Designing an antibody Fv against a bacterial DUF2007 domain-containing protein

How does an antibody hold a helix that carries both charges? On this bacterial DUF2007 domain-containing protein, the site runs from glutamates to arginines, beside a strand and some hydrophobic side chains. Burying a charge costs it water, so a binder has to offer suitable partners in return.

Target: MKKVAVVENRFEADLVRDALEREGISCVIRSYEDTAYDGIYVLQKGWGAILVSEEDEARAEEILQELRRSWRRDR

Starting Fv: VH: QVQLKESGPGLVAPSQSLSITCTVSGFSLTDRNVHWVRQPPGKGLEWLGIIFTSGNTDYDSALMSRLSISKDNSKSQVFLKMNSLQSTDTAMYYCASEAGIGTVEMAYWGQGTLVTVSA VL: DVLMTQTPLSLPVSLGDQASISCRSSQILESQFGPIELEWYLQKPGQSPKLLIYKISNRFSGVPDRFSGSGSGTDFTLKISGVEAEDLGVYYCFQTGGDSDTFGGGTQLEIK

Co-folded model of the target and the binder:
Amino acid sequence: MKKVAVVENRFEADLVRDALEREGISCVIRSYEDTAYDGIYVLQKGWGAILVSEEDEARAEEILQELRRSWRRDR
Amino acid sequence: QVQLKESGPGLVAPSQSLSITCTVSGFSLTDRNVHWVRQPPGKGLEWLGIIFTSGNTDYDSALMSRLSISKDNSKSQVFLKMNSLQSTDTAMYYCASEAGIGTVEMAYWGQGTLVTVSA
Amino acid sequence: DVLMTQTPLSLPVSLGDQASISCRSSQILESQFGPIELEWYLQKPGQSPKLLIYKISNRFSGVPDRFSGSGSGTDFTLKISGVEAEDLGVYYCFQTGGDSDTFGGGTQLEIK
């Protein structure tokens, strides 16, 4: 499994998952919310990570580049 | 082999519109994003915008009010349109494609087409 | 928007020297939804730009291993070990990790 994104909250995680699944890419969301209580872990790694298979990594990264540009414009 | 070739009008009068066609071969426009970049004579590269495989677009914020990118997947063509031309829009215009391996934005470039905006 | 500042503007070197080109962003380039897209391009006189480095440090296919990229945050560097005559031209950094897509202003590599 390869990390392709760091997300800041559950809403962003769901947006990323929905975008990947629309393109037929399965992913795993790993939240760091319940890990170590110290802020260093969350600040360095963010709220959570999105993982995909190695086979899907390159295409997932392209989908996320488009999502990032759209997300920034629409906010 | 990946190739891109720009075709534009050459000389255009101020206040008119620019239309440039980028014809691609060696890949499908459903598989790779295409960028537009320009370079005024003697100056640096300026990113203009991107069209995604999906057909969605994104543009430089200063130009977005007068810039439009579209494509025809079946003809392997990407189109750049810019309205309200000024002399400062004189530049070499390039299209460039990604490598098709995700994270490489502008791996292959056309040779460029010079557009001169002059009264 | 992100401003990318390249230094130096002009870099005269002798053949065989090491060259170092800096690119500094006005914002920390964070990867919110994916990897940091910081790339380096070479434009030789009279030619279209050519990709050298992507994702900060990865050489594109066919690029000699004398080229290396590094950096994080706001500071990024392209190094050329053993400059050759074919390396002449203008080098540009390019980024998509901030709130815009931006080229640096360019660094002209000159052989004395």
């Amino acid at each position: 499994m390869k990390k392709v994104a760091v997300v800041e909250n559950r809403f962003e995680a769901d947006l990323v998952r929905d975008a990947l699944e629309r393109e037929g890419i399965s992913c795993v969301i790993r939240s760091y919310e319940d890990t170590a209580y110290d802020g260093i872990y969350v600040l360095q790694k963010g709220w959570g990570a999105i993982l995909v298979s190695e086979e899907d990594e390159a295409r997932a990264e392209e989908i996320l580049q488009e999502l990032r540009r759209s997300w920034r414009r629409d906010r | 082999q990946v190739q891109l070739k720009e075709s534009g009008p050459g000389l255009v009068a101020p206040s008119q519109s620019l239309s440039i066609t980028c014809t691609v071969s060696g890949f499908s426009l459903t598989d790779r994003n295409v960028h537009w970049v320009r370079q005024p004579p003697g100056k640096g590269l300026e990113w203009l915008g991107i069209i995604f495989t999906s057909g969605n677009t994104d543009y430089d914020s200063a130009l977005m009010s007068r810039l439009s990118i579209s494509k025809d997947n079946s003809k392997s063509q990407v189109f750049l349109k810019m309205n309200s031309l000024q002399s400062t829009d004189t530049a070499m215009y390039y299209c460039a494609s990604e490598a098709g391996i995700g994270t490489v934005e502008m791996a292959y470039w056309g040779q460029g087409t010079l557009v001169t905006v002059s009264a | 928007d992100v401003l990318m500042t390249q230094t130096p503007l002009s870099l005269p070197v002798s053949l065989g020297d090491q060259a170092s080109i800096s690119c500094r962003s006005s914002q920390i380039l964070e990867s919110q939804f994916g990897p940091i897209e910081l790339e380096w391009y070479l434009q030789k006189p009279g030619q279209s730009p050519k990709l050298l480095i992507y994702k900060i440090s990865n050489r594109f296919s066919g690029v000699p291993d004398r080229f290396s990229g590094s950096g994080s945050g706001t500071d990024f560097t392209l190094k050329i070990s053993g400059v050759e005559a074919e390396d002449l031209g203008v080098y540009y950094c390019f980024q998509t990790g901030g709130d815009s897509d931006t080229f640096g202003g360019g660094t002209q590599l000159e052989i004395k």

All structures and binding outcomes here are computational estimates, with no measurement behind them. H: and L: mark the binder's heavy and light chains, numbered sequentially along each; residues without a prefix are the target's. Each variant is compared with the parent sequence, the best design up to that point.

1. Q: L:Gly34 grazes Val4 and Ala5. Is binding up, down or flat after L:G34S? A: Flat, by prediction, so the parent stays. The serine brushes Val4, Val6 and Arg68, while H:Gly102 loses its backbone hydrogen bond to Glu62. A small side chain seems to fit without adding much.

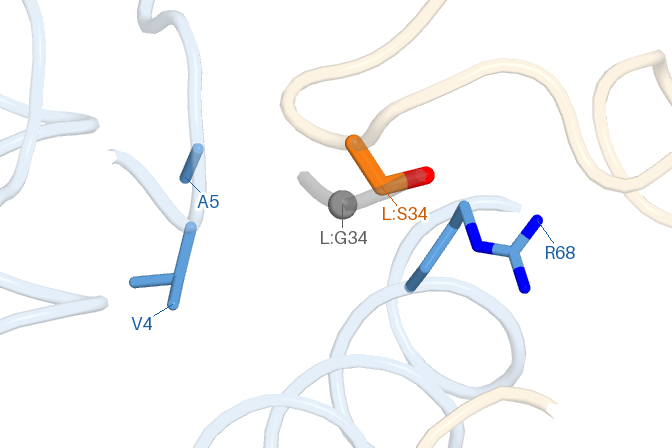
L:G34S near Val4, Ala5 and Arg68; close-ups show the old side chain in gray, the new in orange and target residues in blue. Only one of the repeated predictions is pictured each time, with dashes for its possible hydrogen bonds; some don't hold up in repeat predictions, and the text doesn't count them.

2. Q: L:Ser100 lightly touches Arg72. What is L:S100T likely to do to binding? A: Likely nothing, and it is not kept. Threonine makes the same faint contact, suggesting that its extra methyl finds little to do.

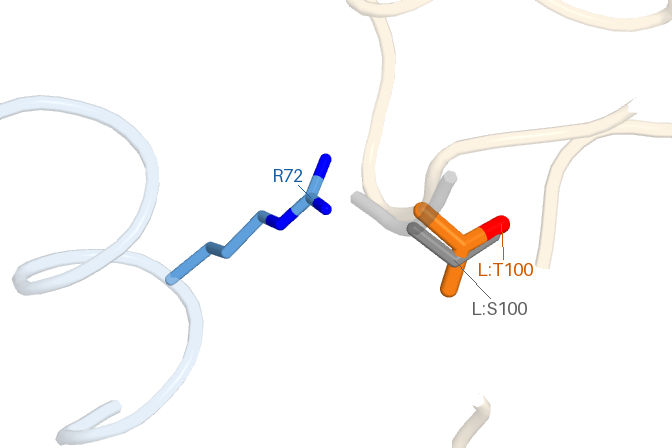
L:S100T beside Arg72.

3. Q: H:Glu98 sits near the like-charged Glu62, and L:Asp101 forms salt bridges with Arg69 and Arg72. How does H:E98Q/L:D101Q affect affinity? A: Predicted affinity decreases, and the parent stays. No reliable pose emerges. Losing the salt bridges may outweigh any relief from repulsion, though neither substitution is tested alone.

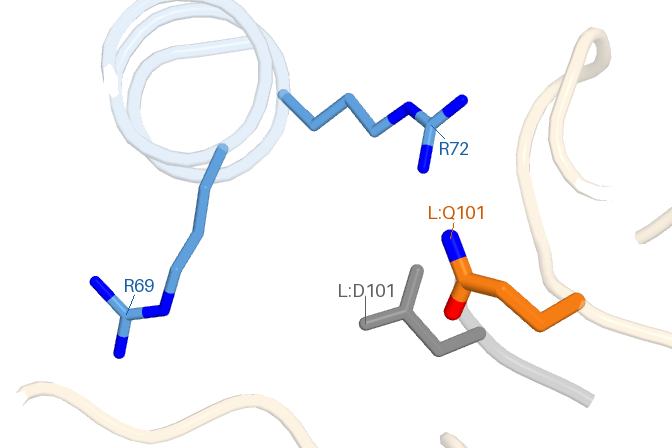
L:D101Q with Arg69 and Arg72.

4. Q: H:Asn56 hydrogen-bonds to Glu66. What happens to binding with H:N56Y? A: Modelled binding stays put, as does the parent. Tyrosine rests against Glu66 and Ser70 and hydrogen-bonds to the Ser70 backbone, apparently an even trade.

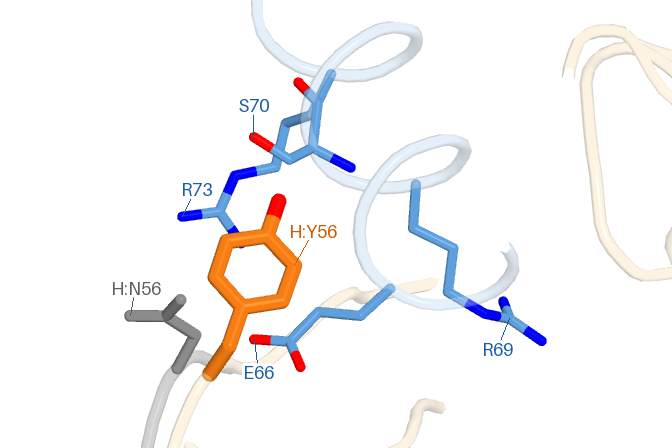
H:N56Y among Glu66, Arg69, Ser70 and Arg73.

5. Q: L:Gln32 skims Val6, Glu12, Trp71 and Arg75. Up, down or flat after L:Q32L? A: Flat in the prediction, so it is set aside. Leucine packs against Trp71, but L:Phe33 stops doing so. One hydrophobic contact may simply replace another.

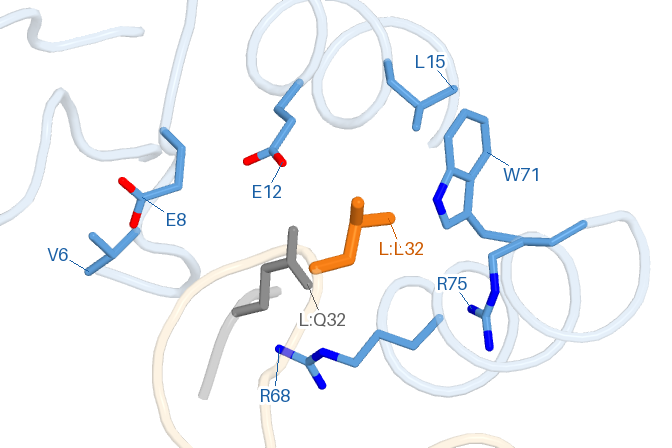
L:Q32L with nearby residues including Val6, Glu12, Trp71 and Arg75.

6. Q: H:Asp31 has no lasting contact with the target. What is H:D31Y likely to do? A: Likely nothing, leaving the parent in place. The ring only grazes Glu62, and probably lies too far out to matter.

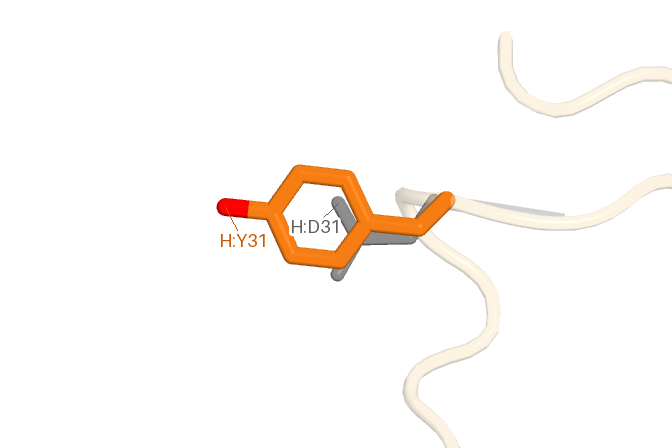
H:D31Y, with no target residue close enough to draw.

7. Q: H:Ser54 hydrogen-bonds to Glu66. What is the effect of H:S54Y on affinity? A: Predicted affinity decreases sharply, and the variant is dropped. The complex cannot be placed with confidence. Plausibly a short hydroxyl reaches Glu66 where a bulky ring has no room.

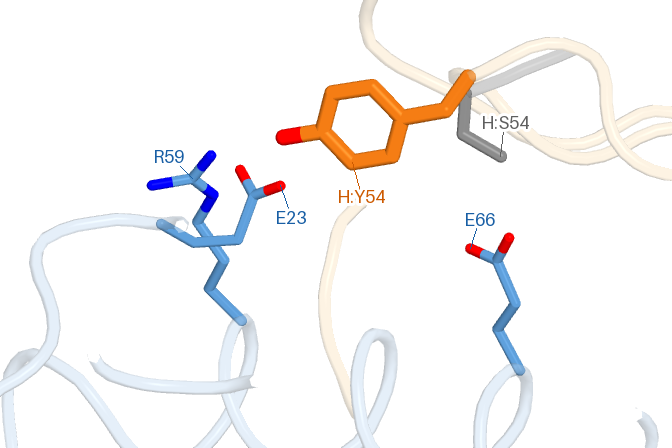
H:S54Y laid onto the earlier design's pose, with Glu23, Arg59 and Glu66.

8. Q: L:Ser31 just reaches Val6. What happens to binding with L:S31E? A: Predicted binding increases, and this becomes the parent sequence. Glutamate forms a salt bridge with Lys3 and lies against Val6, while L:Phe33 gains a backbone-to-backbone hydrogen bond with Val6. The longer, acidic side chain may help seat this loop along the strand, even though L:Glu30 now approaches the like-charged Glu8.

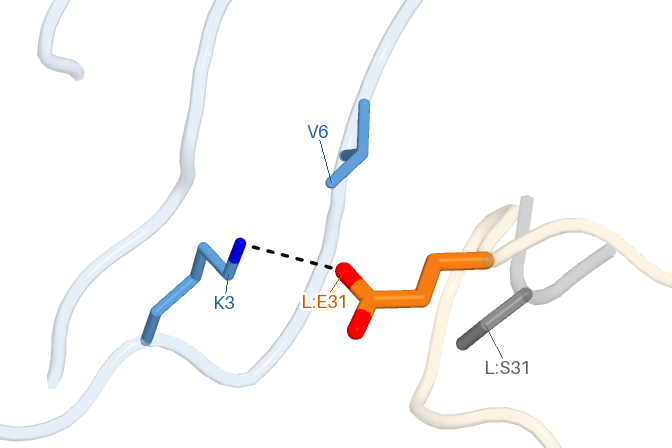
L:S31E with Lys3 and Val6.

9. Q: The backbone of L:Gly98 hydrogen-bonds to Arg72. Up, down or flat after L:G98N? A: Computed binding is flat, and glycine stays. Asparagine keeps only a faint touch on Arg72, while H:Asn56 gains packing against Glu66. The lost bond seems dispensable or compensated.

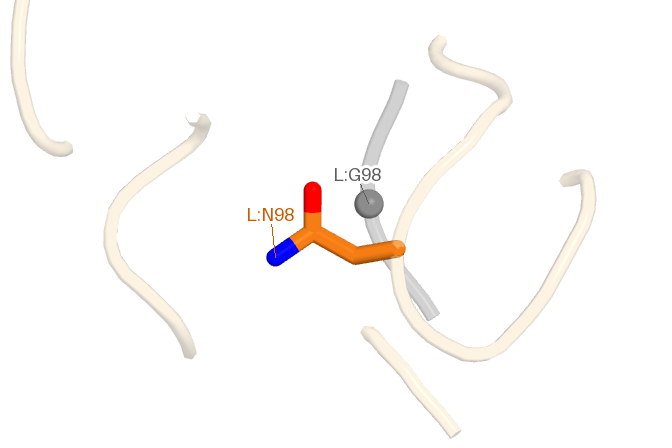
L:G98N, with no target residue near enough to show.

10. Q: H:Ser54 bonds to Glu66, H:Glu105 to Gln65 and Arg69, and L:Lys55 to Glu61. What is H:S54Y/H:E105A/L:K55N likely to do? A: Likely diminish binding greatly, so the parent stands. No dependable pose is found. H:S54Y alone brings a large predicted loss, so the cost of removing the H:Glu105 and L:Lys55 salt bridges cannot be read separately.

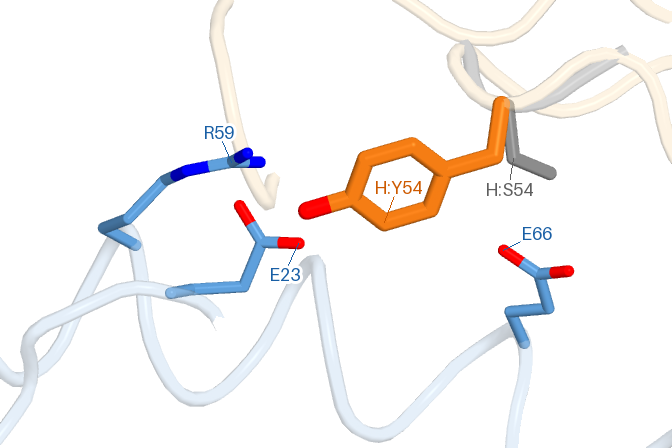
H:S54Y superimposed on the earlier design's pose, with Glu23, Arg59 and Glu66.

11. Q: H:Glu98 presses against the like-charged Glu62, H:Ile101 grazes Ala58, and L:Ile56 makes no steady contact. How does H:E98S/H:I101G/L:I56V affect affinity? A: Predicted affinity increases, and all three substitutions enter the parent sequence. H:Ser98 hydrogen-bonds to Glu62, as H:Asn33 now does too. H:Gly101 skims Ala58 and Glu61, L:Val56 stays clear of the target, and L:Glu31 lets go of Lys3. Replacing a repelling acid with a hydrogen-bond donor is a plausible cause, but it is not isolated.

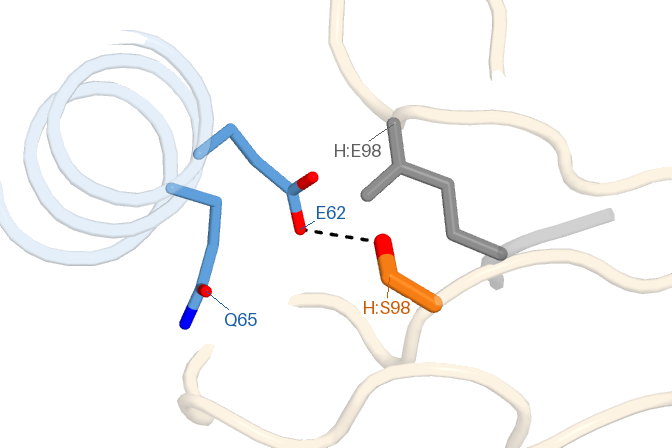
H:E98S with Glu62 and Gln65.

12. Q: H:Ile50 lies against Arg69, H:Gly101 skims Ala58 and Glu61, and the L:Ser100 backbone now bonds to Arg72. What happens with H:I50L/H:G101I/L:S100L? A: Modelled binding decreases steeply, and none is kept. H:Leu50 hardly reaches Arg69, L:Leu100 loses contact, and H:Ile101 adds nothing new. H:Asn33 also gives up packing and backbone-mediated bonds with Glu62. The fit seems to loosen at both ends of the helix, with no single cause identifiable.

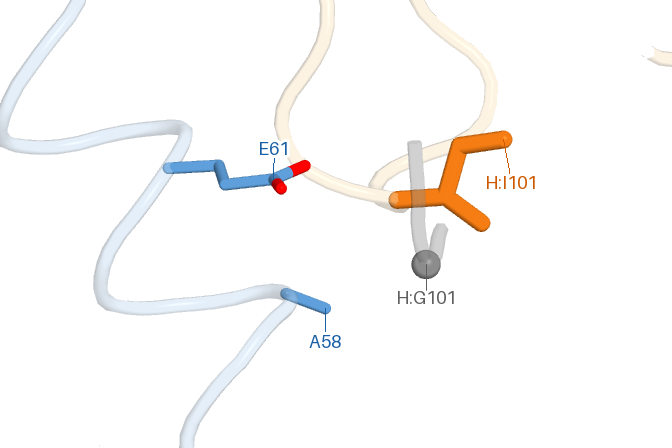
H:G101I near Ala58 and Glu61.

13. Q: H:Asn33 bonds to Glu62, H:Phe52 covers Gln65, Glu66 and Arg69, and L:Glu31 now pairs with Arg68. Up, down or flat after H:N33Y/H:F52R/L:E31D? A: Far down by prediction, with no trustworthy pose, so the parent remains. Tyrosine could crowd Glu62, arginine could repel Arg69, and aspartate could fall short of Arg68. These possibilities cannot be separated.

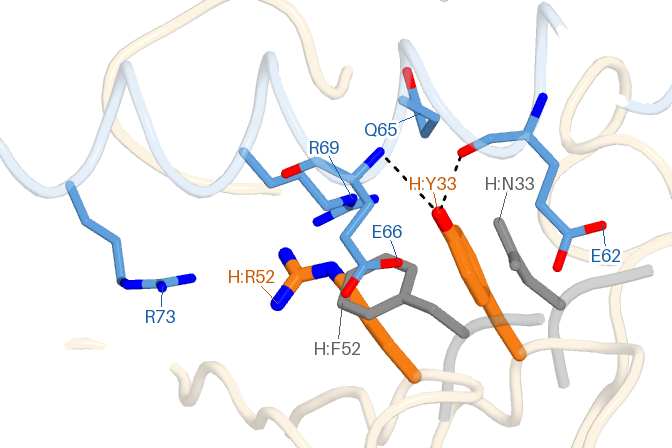
H:N33Y/H:F52R with Glu62, Gln65, Glu66, Arg69 and Arg73.

14. Q: H:Phe52 lies across the helix; L:Phe33 bonds to the Val6 backbone and nestles against Glu12, Val16, Leu67 and Trp71; L:Gly98 bonds to Arg72. What is H:F52S/L:F33L/L:G98Y likely to do? A: Likely diminish binding severely, and it is discarded. H:Ser52 trades broad packing for a hydrogen bond to Glu66. L:Leu33 keeps Val6 and Trp71 and engages Arg68, but leaves Glu12, Val16 and Leu67. L:Tyr98 merely brushes Arg72, and H:Asn33 loses its bonds to Glu62. Lost aromatic surface may explain much of this joint result.

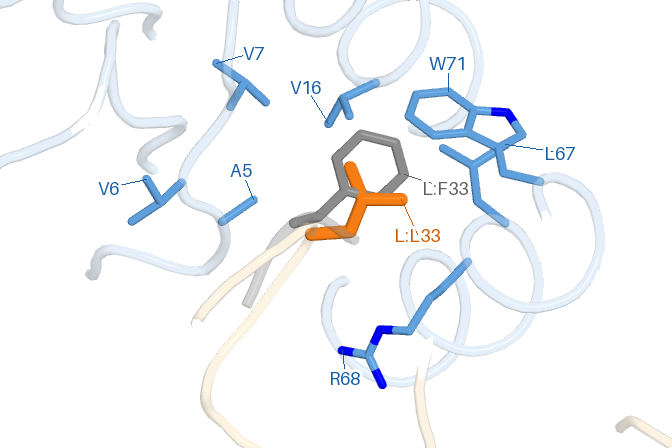
L:F33L among residues including Val6, Val16, Leu67, Arg68 and Trp71.

15. Q: H:Gly100 faintly touches Ala58. What is the effect of H:G100D on affinity? A: Computed affinity decreases, so glycine stays. Aspartate finds no steady partner, and L:Glu31 parts from Arg68. The contacts offer no clear explanation; the loop may need glycine's flexibility, or an acid may be unwelcome near the helix's glutamates.

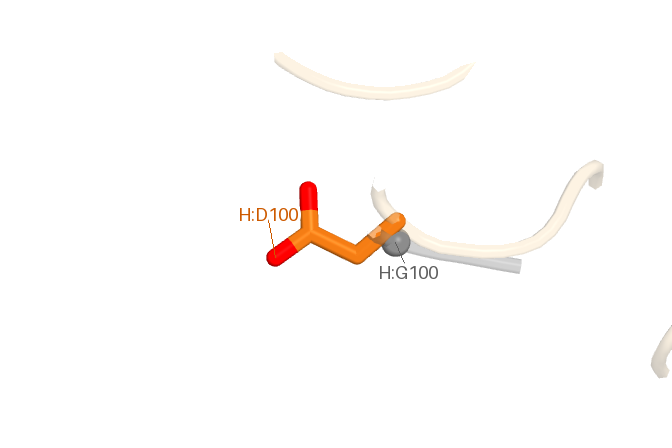
H:G100D, with the old binder laid onto the new pose and no target residue close enough to draw.

16. Q: H:Gly102 and L:Thr96 make backbone hydrogen bonds to Glu61 and Arg72, respectively. What happens with H:G102P/L:T96S? A: Predicted binding increases, and the pair joins the parent sequence. L:Ser96 keeps the Arg72 bond and engages Arg68 through both backbone and side chain, while L:Glu31 leaves Arg68. Proline only grazes Glu61, but H:Val104 now packs against Glu61 and Gln65. A stiffer heavy-chain loop, a less crowded hydroxyl, or both may be responsible.

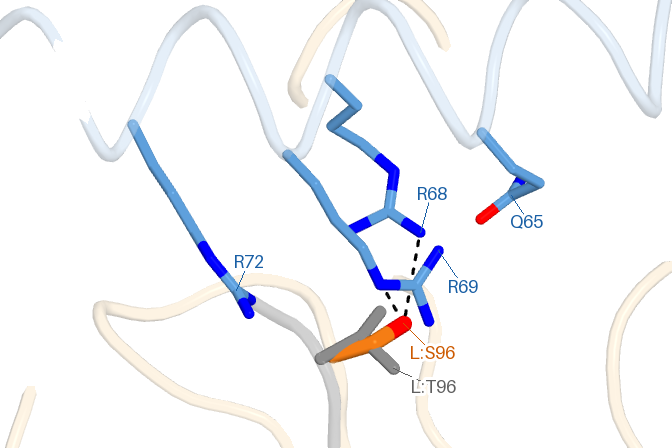
L:T96S with Gln65, Arg68, Arg69 and Arg72.

17. Q: H:Asn33 grips Glu62, H:Pro102 grazes Glu61, and L:Gln32 rests on Arg68 and Trp71. Up, down or flat after H:N33S/H:P102G/L:Q32F? A: Down, by prediction, and the parent holds. H:Ser33 bonds to Glu62 and Gln65 but no longer packs on Glu62, L:Phe32 lies against Trp71 and Arg72, and H:Gly102 still grazes Glu61. H:Val104 loses its packing, which fits a loop-shaping role for proline without proving it.

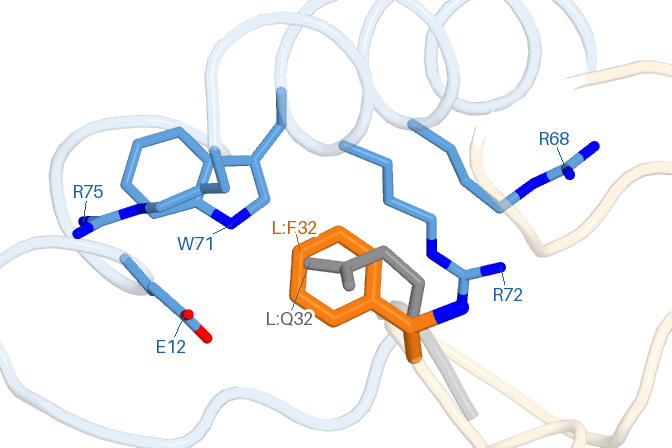
L:Q32F with Glu12, Arg68, Trp71, Arg72 and Arg75.

18. Q: L:Gly97 skims Arg68, and the L:Ser100 backbone bonds to Arg72. What is L:G97P/L:S100N likely to do? A: Likely diminish binding, so it is not adopted. Proline has no stable contact, and asparagine only brushes Arg72. Together they may distort a loop that meets the arginines largely through its backbone.

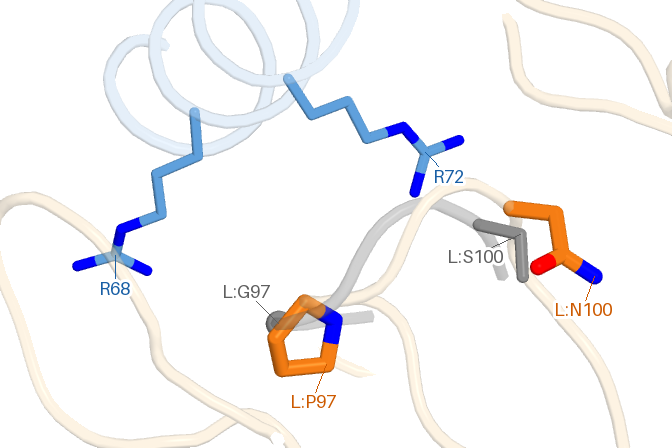
L:G97P/L:S100N with Arg68 and Arg72.

The best design overall is variant 16, carrying H:E98S/H:I101G/H:G102P/L:S31E/L:I56V/L:T96S. It is predicted to bind far better than the starting Fv, with moderate confidence in the modelled interface.

Final Fv: VH: QVQLKESGPGLVAPSQSLSITCTVSGFSLTDRNVHWVRQPPGKGLEWLGIIFTSGNTDYDSALMSRLSISKDNSKSQVFLKMNSLQSTDTAMYYCASSAGGPTVEMAYWGQGTLVTVSA VL: DVLMTQTPLSLPVSLGDQASISCRSSQILEEQFGPIELEWYLQKPGQSPKLLIYKVSNRFSGVPDRFSGSGSGTDFTLKISGVEAEDLGVYYCFQSGGDSDTFGGGTQLEIK

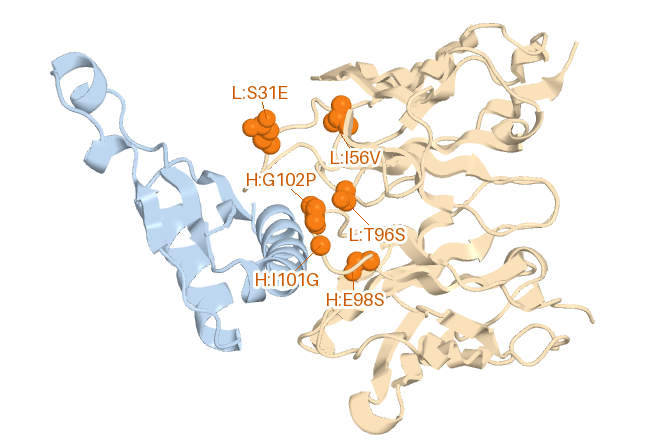
The final complex, with the target pale blue, the binder pale orange and side chains that differ from the start as orange spheres.

So what does this target want? At its glutamates, the predictions favor compact hydrogen-bond donors: H:Asn33 and H:Ser98 for Glu62, and H:Ser54 for Glu66, where neighboring H:Asn56 can also be tyrosine. L:Lys55 complements Glu61. At its arginines, they favor the acids H:Asp58, H:Glu105 and L:Asp101, along with small residues such as L:Ser96 and L:Ser100 that bond through their backbones. Packing comes from H:Ile50, H:Phe52 and H:Val104 on the helix, and from L:Phe33 against Val16, Leu67 and Trp71. Glutamate at L:31 is favored, although its salt bridges do not persist.

The predictions argue most directly against tyrosine at H:54 and aspartate at H:100. Less certainly, because the substitutions come in groups, they discourage an acid beside Glu62, neutralizing L:Asp101, replacing the two interface phenylalanines, and putting proline at L:97.